# Single-Residue Variants of a Minibinder against a DUF5615 Domain-Containing Protein

The target is a DUF5615 domain-containing protein from a Pyrinomonadaceae bacterium. All structures, and all gains, losses and neutral effects reported here, are computational estimates, not measurements.

Target sequence: MKKKILLDHCLDWRLERYLPGHKVVTALDMGWDKVKNGALLSLAEGESFEVFITADQNLQYQQNLSGRTISIIVLVTQRNVLASLIPLAPKVLLTLETIQPGELVEVSA

Starting minibinder, the first parent: NQQQQEEEDDEETVETAKALAEIATLEEVIVFAIRYKEYVKENIKKMSKSEKKAAKKIIKLYAEAIAKKQ

Modelled complex:
Amino acid sequence: MKKKILLDHCLDWRLERYLPGHKVVTALDMGWDKVKNGALLSLAEGESFEVFITADQNLQYQQNLSGRTISIIVLVTQRNVLASLIPLAPKVLLTLETIQPGELVEVSA
Amino acid sequence: NQQQQEEEDDEETVETAKALAEIATLEEVIVFAIRYKEYVKENIKKMSKSEKKAAKKIIKLYAEAIAKKQ
Repeated sequence: MKKKILLDHCLDWRLERYLPGHKVVTALDMGWDKVKNGALLSLAEGESFEVFITADQNLQYQQNLSGRTISIIVLVTQRNVLASLIPLAPKVLLTLETIQPGELVEVSA
Repeated sequence: NQQQQEEEDDEETVETAKALAEIATLEEVIVFAIRYKEYVKENIKKMSKSEKKAAKKIIKLYAEAIAKKQ
């Protein structure tokens, strides 16, 4: 099922090229690049985003995800650069097939 | 030259797809192939000749990878 995906502004926007079949919008394009995580998730839910993709591994410890409709994919990589993100794309795309509302999934190599 | 730049970008996309198909599991490649075909179907009328050529190569690459991994 096609997902509406919010890509965190700290991630290279070109990552969307490797997530075919989904609608990817960056936090920067929405004008949300300076919005803090809790408020960001609420804004994203208000715009019917289904998945938030981020590299912020601390999000689950900082936010109460109980009752949220948006799902979160956390990319675990040593460097936040496109060359390090591209190899994660097959796992992200597979995860998008099964991820449930309010679920947080970490994706690593 | 815009046409030359587009062809170089499309070749990089094909090479990246090949590399991803090599590292991915069978299930991952199947999902990618399905989603990529959907992307092409939705965008075919807006695609350039170069983009269509790249898409055809990528679809073939994923089909071959699926066969090889089974």

## 1. Glu28→Ala

The first variant carries the substitution Glu28→Ala in the second helix of the binder. In the parent, Glu28 lies against Pro90, Lys91 and Leu94 of the target and forms a salt bridge with Lys91. The substitution is predicted to be strongly damaging, and the parent is retained. The model no longer places the variant on the target with confidence, so no contacts can be assigned to Ala28. A likely reason is that alanine has neither the negative charge to pair with Lys91 nor the length to cover its neighbours.

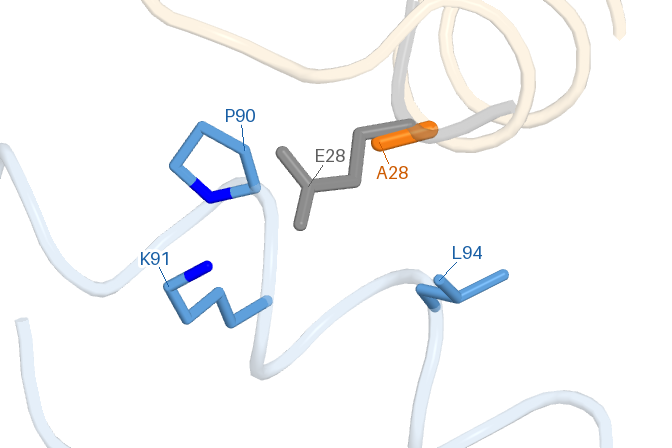
Close-up of Glu28→Ala laid onto the earlier design's pose, with the old side chain in gray, the new one in orange and target residues Pro90, Lys91 and Leu94 in blue. These views use one predicted model apiece and draw its polar contacts as dashes; some don't hold up in repeat predictions, and the text doesn't count them.

## 2. Phe32→Asn

Phe32 sits one turn further along the same binder helix, where its ring rests against target residues Tyr18, Pro20 and Leu93. This variant replaces it with asparagine. Predicted affinity decreases sharply, and the parent stands. The binding pose becomes too uncertain to read contacts from. The probable cause is polarity: a small amide is a poor substitute for an aromatic ring among a tyrosine, a proline and a leucine.

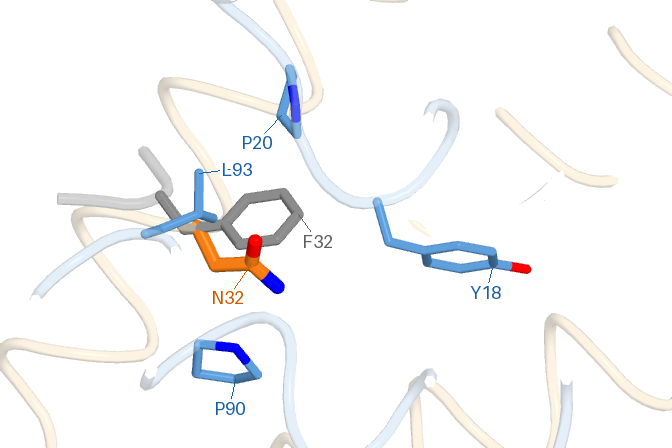
Close-up of Phe32→Asn, with target residues Tyr18, Pro20, Pro90 and Leu93.

## 3. Tyr39→Glu

Here the substitution falls at Tyr39, toward the far end of the binder's interface helix. The parent's tyrosine touches a single target residue, Pro20. With glutamate in its place, the variant is predicted to be heavily damaged and is not carried forward. No reliable pose remains, and the contact with Pro20 cannot be confirmed. Glutamate probably fails here because it swaps an aromatic surface, well suited to proline, for a charge that has no evident partner.

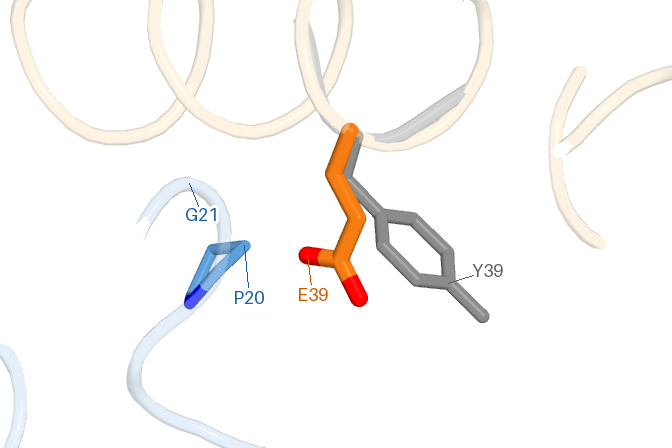
Close-up of Tyr39→Glu laid onto the earlier design's pose, with target residues Pro20 and Gly21.

## 4. Glu38→Ser

Glu38 is the neighbour of Tyr39 in the binder, but it makes no lasting contact with the target in the parent. The variant shortens it to serine, removing its negative charge. Despite the absence of a contact to lose, the substitution is predicted to be severely damaging, and the parent is kept. The model gives no dependable placement for the variant. The contacts do not explain this result.

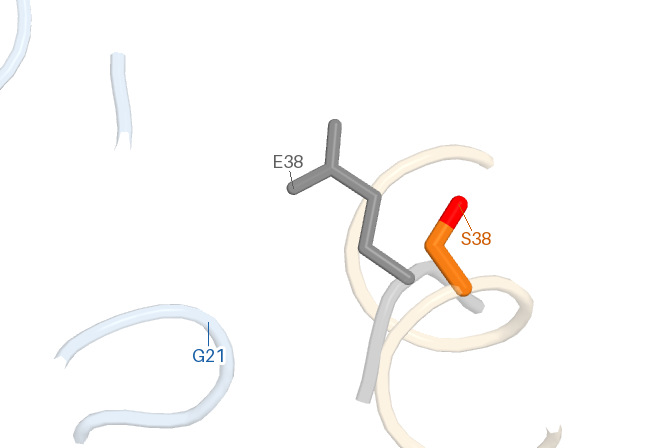
Close-up of Glu38→Ser, with target residue Gly21.

## 5. Glu27→Lys

Glu27 lies near the start of the binder's second helix, where it touches Leu94 of the target. The substitution to lysine keeps a long, charged side chain but reverses the sign of the charge. Predicted affinity falls by a large margin, leaving the parent unchanged. Confidence in the bound arrangement is lost, so whether Lys27 still reaches Leu94 is unknown. The reversed charge may be what is poorly accepted, although the only listed contact, to an uncharged leucine, does not show why.

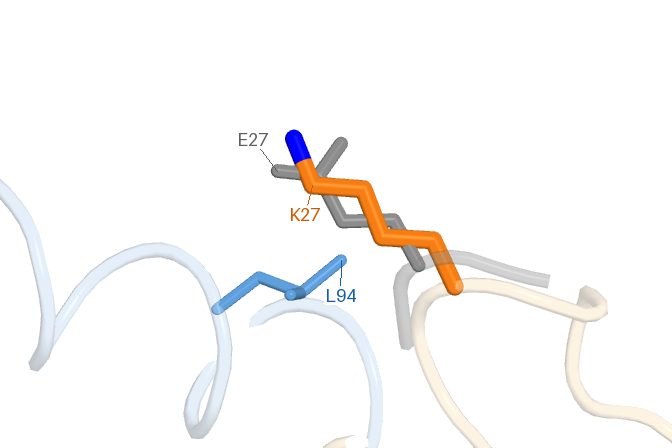
Close-up of Glu27→Lys, with target residue Leu94.

## 6. Glu27→Trp

The same binder position is now given tryptophan, again starting from a parent in which Glu27 touches the target's Leu94. This exchanges a flexible acid for a large aromatic group. The variant is predicted to be far worse than the parent, which therefore remains in place. As with lysine, the computed pose is not trustworthy enough to assign contacts. An inference from size is that the bulky ring does not fit easily here, even though an aromatic group could in principle suit a leucine.

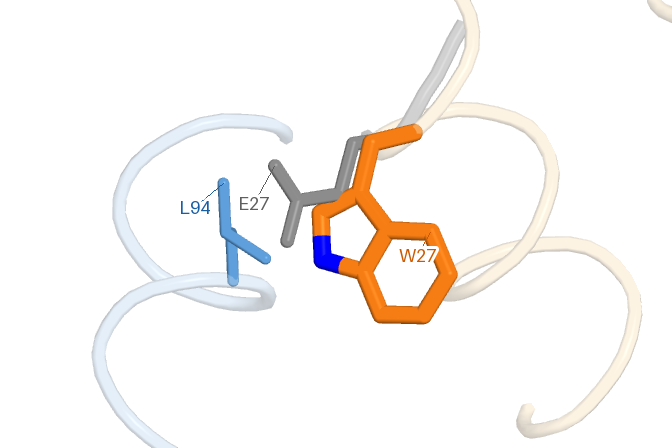
Close-up of Glu27→Trp laid onto the earlier design's pose, with target residue Leu94.

## 7. Ile23→Leu

Ile23, near the end of the binder's first helix, rests on Pro87 of the target. Leucine has the same number of carbons and is equally nonpolar, but it branches at a different point. Even so, the substitution is predicted to be strongly damaging, and isoleucine stays in the parent.

This variant does keep a readable pose, though a shifted one. Leu23 touches Ile86, Pro87 and Pro90. Elsewhere in the binder, Leu20 gains Pro20 and Leu93 but loses Ile86, Val31 loses Leu93, and Phe32 exchanges Pro20 for Pro90. More contacts at position 23 do not bring a better prediction; the likely cost is the change in side-chain shape, which comes with a rearranged interface.

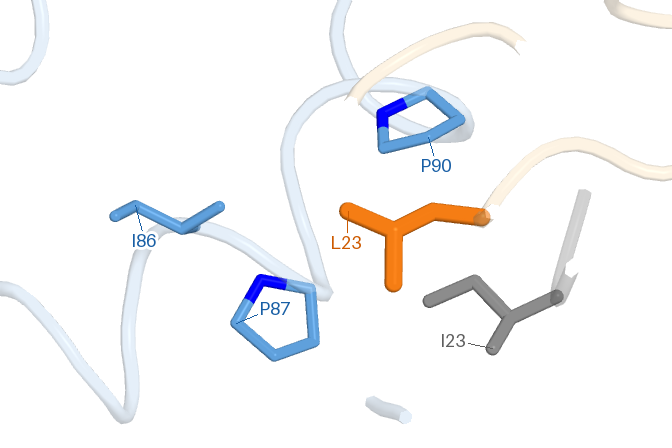
Close-up of Ile23→Leu, with target residues Ile86, Pro87 and Pro90.

## 8. Ile23→Trp

A second variant at this position introduces tryptophan, a much larger side chain than the isoleucine that meets the target's Pro87. Predicted affinity drops steeply, and the parent is not replaced. The model cannot settle on a confident arrangement. Size offers the simplest explanation: the space beside Pro87 seems to suit isoleucine but probably not a broad double ring.

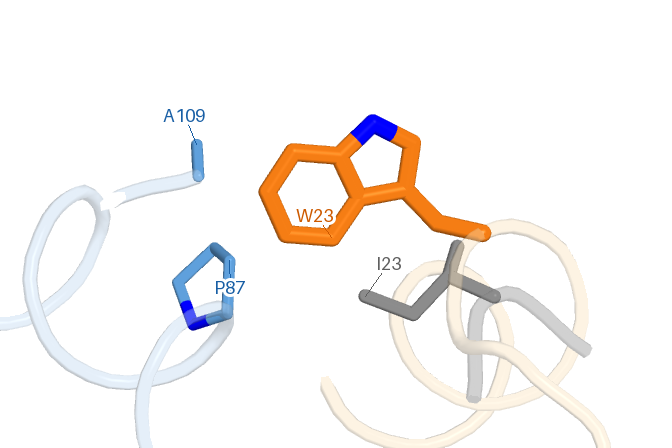
Close-up of Ile23→Trp, with target residues Pro87 and Ala109.

## 9. Tyr39→Gln

This variant returns to Tyr39, whose contact in the parent is with Pro20 of the target. Glutamine is polar like glutamate but carries no charge, so it separates the loss of the ring from the addition of a charge. The outcome is again predicted to be highly damaging, and tyrosine is retained. No firm pose is obtained. Since both the charged and the neutral replacement fail, the missing aromatic ring is the more probable common cause.

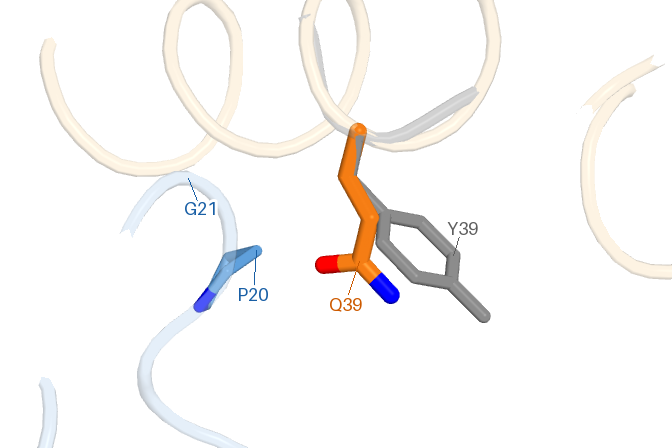
Close-up of Tyr39→Gln laid onto the earlier design's pose, with target residues Pro20 and Gly21.

## 10. Tyr36→Asp

Tyr36 is another binder tyrosine that leans on the target's Pro20, one helical turn before its counterpart at 39. The substitution puts a short, negatively charged aspartate there. It is predicted to be very damaging, and the parent goes forward as before. The variant's position on the target is left unresolved. Aspartate probably cannot replace the tyrosine because it is small and charged where the parent offers an aromatic surface to a proline.

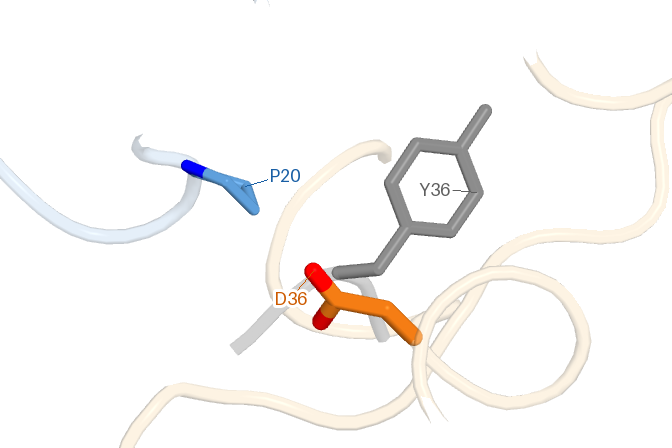
Close-up of Tyr36→Asp laid onto the earlier design's pose, with target residue Pro20.

## 11. Phe32→Tyr

At Phe32, which touches Tyr18, Pro20 and Leu93 of the target, this variant keeps the aromatic ring and adds a hydroxyl group. Predicted affinity decreases, though less drastically than with asparagine at the same position, and phenylalanine remains in the parent.

The pose is readable. Tyr32 retains all three contacts, adds Ala89 and Pro90, and forms a hydrogen bond to the backbone of Tyr18. Ile23 gains Pro90, while Tyr36 loses Pro20. The extra polar group may carry a cost in these largely nonpolar surroundings that the new hydrogen bond does not repay.

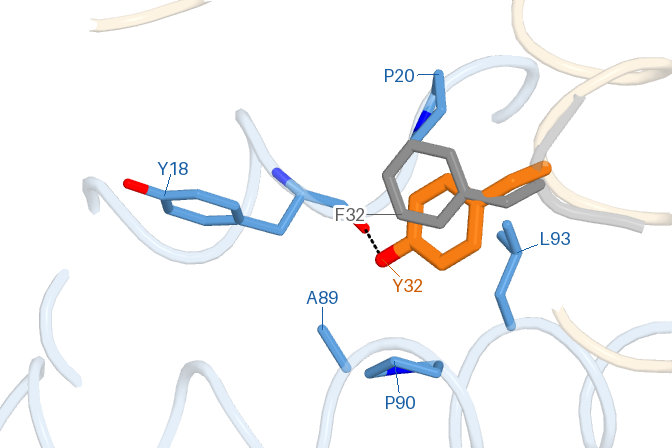
Close-up of Phe32→Tyr, with target residues Tyr18, Pro20, Ala89, Pro90 and Leu93.

## 12. Glu42→Ala

Glu42 lies beyond the two tyrosines on the binder's second helix and forms a salt bridge with Lys2 of the target. Alanine removes the charge and most of the side chain. The variant is predicted to be much worse than the parent, which is kept. Its pose is too uncertain to interpret. The loss of the ionic pairing with Lys2 is the likely reason.

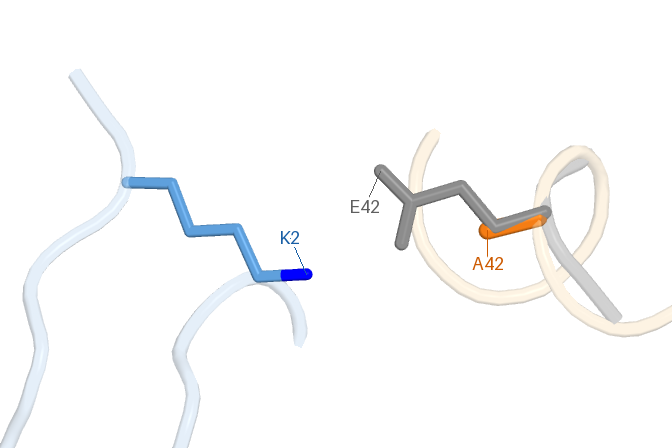
Close-up of Glu42→Ala laid onto the earlier design's pose, with target residue Lys2.

## 13. Glu42→Lys

The next substitution at Glu42 goes further than neutralizing it: lysine places a positive charge where the parent's glutamate pairs with the target's Lys2. Predicted affinity again decreases greatly, and Glu42 is preserved. The computed complex offers no secure contacts. Like charges repel, so Lys42 would be expected to oppose Lys2 rather than hold it.

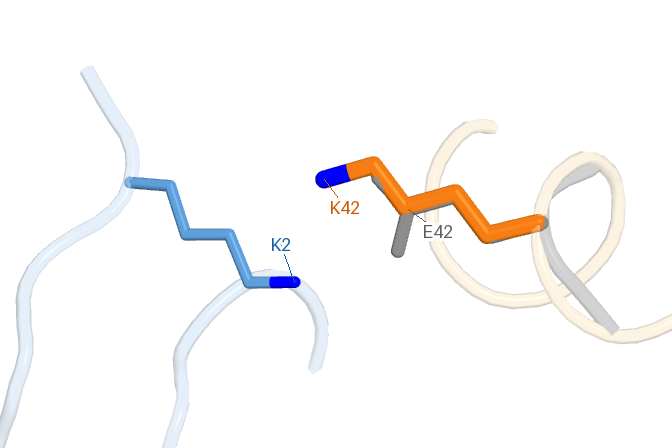
Close-up of Glu42→Lys laid onto the earlier design's pose, with target residue Lys2.

## 14. Glu27→Pro

Position 27 is revisited with proline, a compact, uncharged residue that restricts the backbone. The parent's Glu27 touches Leu94 of the target. This substitution is predicted to be advantageous, and the variant becomes the new parent, with Pro27 carried forward. Pro27 still meets Leu94, and no other contact changes are recorded. The benefit may come from placing a small nonpolar side chain against leucine, without the charge of lysine or the bulk of tryptophan.

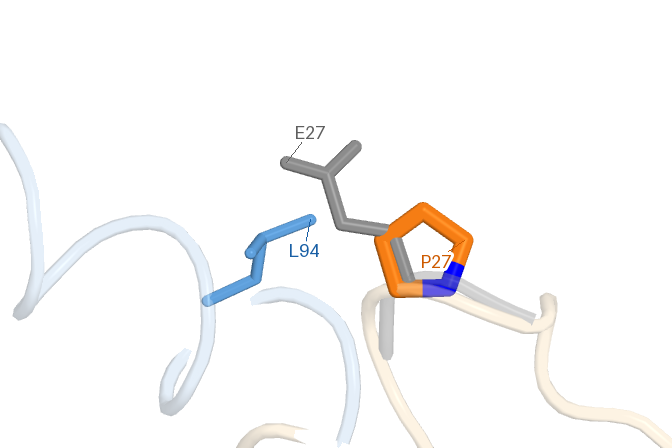
Close-up of Glu27→Pro, with target residue Leu94.

## 15. Ile23→Phe

With Pro27 now in the parent, the binder's Ile23 is replaced by phenylalanine. The isoleucine still touches the target's Pro87. The variant is predicted to be far weaker, so the Pro27 parent is unchanged. A confident pose is not recovered. Phenylalanine is nonpolar, which makes lack of greasiness an unlikely fault; its larger, flat ring probably fits less well than the compact isoleucine.

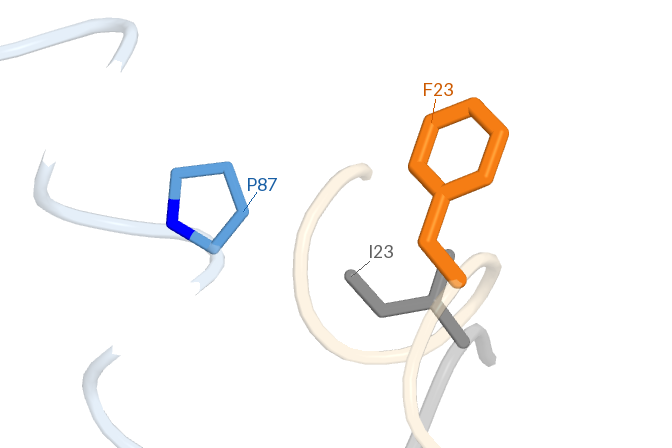
Close-up of Ile23→Phe, with target residue Pro87.

## 16. Thr16→Asn

Thr16 belongs to the binder's first helix and, in the current parent, touches Tyr18 and Ile86 of the target. The substitution to asparagine exchanges a small hydroxyl-bearing side chain for an amide. Predicted affinity increases, and Asn16 joins Pro27 in the new parent.

Asn16 keeps both contacts and gains a hydrogen bond to Tyr18. Around it, Thr13 and Phe32 now touch Tyr18 and Leu20 reaches Pro87, while Val31 gives up Leu94. The added hydrogen bond is a plausible source of the improvement, since the amide is a polar match for tyrosine.

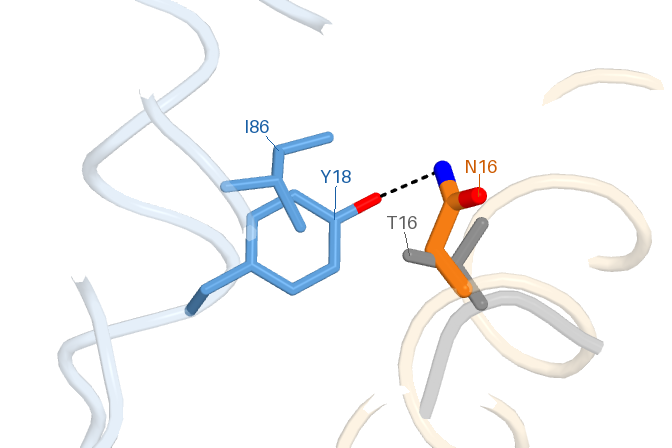
Close-up of Thr16→Asn, with target residues Tyr18 and Ile86.

## 17. Thr13→Tyr

One turn earlier on the first helix, Thr13 touches the target's Tyr18 in the parent. This variant installs tyrosine, which is larger and aromatic but still bears a hydroxyl. The substitution is predicted to be advantageous, and the parent now holds Tyr13, Asn16 and Pro27.

Tyr13 touches both Arg17 and Tyr18 and forms a hydrogen bond to the backbone of Arg17. The binder's Asp10 also gains a salt bridge with Arg17, whereas Phe32 loses Tyr18 and Tyr39 loses Pro20. The larger aromatic side chain probably helps by covering more of the target here, enough to offset the contacts lost elsewhere.

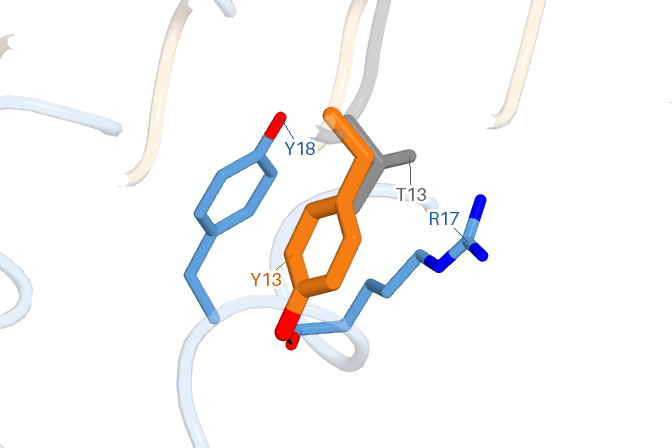
Close-up of Thr13→Tyr, with target residues Arg17 and Tyr18.

## 18. Glu28→Asp

The last variant returns to Glu28, which in the parent touches Pro90, Lys91 and Leu94 and pairs with the charge of Lys91. Aspartate keeps the negative charge on a side chain one carbon shorter. Predicted affinity decreases sharply, and Glu28 is retained. The model finds no trustworthy pose. Together with the alanine result, this suggests that charge alone is not enough and that the reach of glutamate matters too.

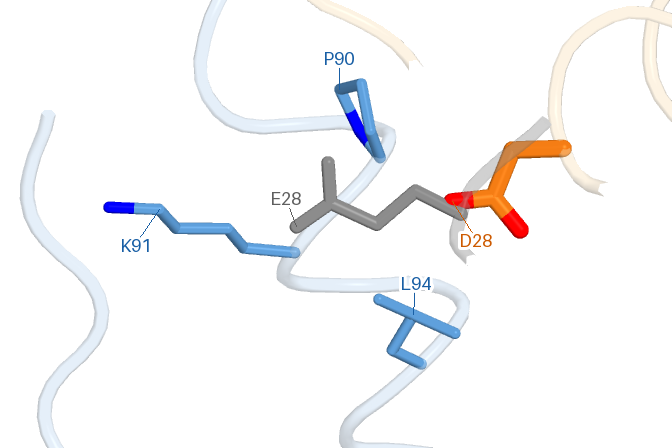
Close-up of Glu28→Asp, with target residues Pro90, Lys91 and Leu94.

## Final design

The best design overall is the parent from variant 17, which differs from the starting binder by Thr13→Tyr, Thr16→Asn and Glu27→Pro. It is predicted to be far better than the start, with a confident modelled interface.

Final design sequence: NQQQQEEEDDEEYVENAKALAEIATLPEVIVFAIRYKEYVKENIKKMSKSEKKAAKKIIKLYAEAIAKKQ

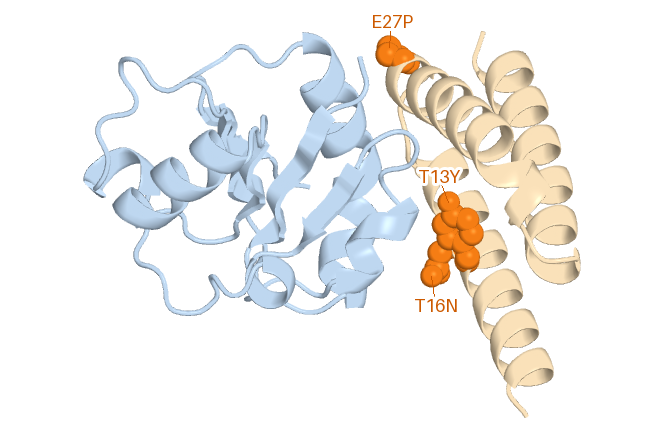
The whole final complex, with the target in pale blue, the binder in pale orange and the side chains that differ from the start as orange spheres.

## What this target wants from a binder

The predictions favor a binder that lays two helices against the target and uses different chemistry along them. On the first helix, an aromatic residue at position 13 and a hydrogen-bonding amide at 16 suit Arg17 and Tyr18, and an acid at position 10 can pair with Arg17. Position 23, facing Pro87, favors isoleucine: leucine, phenylalanine and tryptophan all fare much worse, so nonpolar character alone does not satisfy it.

On the second helix, position 27 favors compact proline beside Leu94 over glutamate, lysine or tryptophan. Position 32 calls for a nonpolar aromatic ring against Pro20 and Leu93; tyrosine is worse there and asparagine much worse. Tyrosines at 36 and 39 are also favored, although the Pro20 contact of Tyr39 is absent from the final model, so its role is less certain.

Charge placement matters as well. Glutamate at 28 suits Lys91 and its neighbours, and neither alanine nor aspartate replaces it. Glutamate at 42 suits Lys2, where a neutral or positive residue is predicted to be damaging. Arg35 touches Met1, Pro20, Gly21 and His22 and forms a salt bridge with Glu97, but it is never varied, nor are Leu20 and Val31, so their importance is inferred from contacts alone.

The predictions advise against polar replacements for the aromatic residues at 32, 36 and 39, oversized side chains at 23, and loss of the acids at 28 and 42. They also advise caution at Glu38, where serine is strongly disfavored for reasons the contacts do not reveal.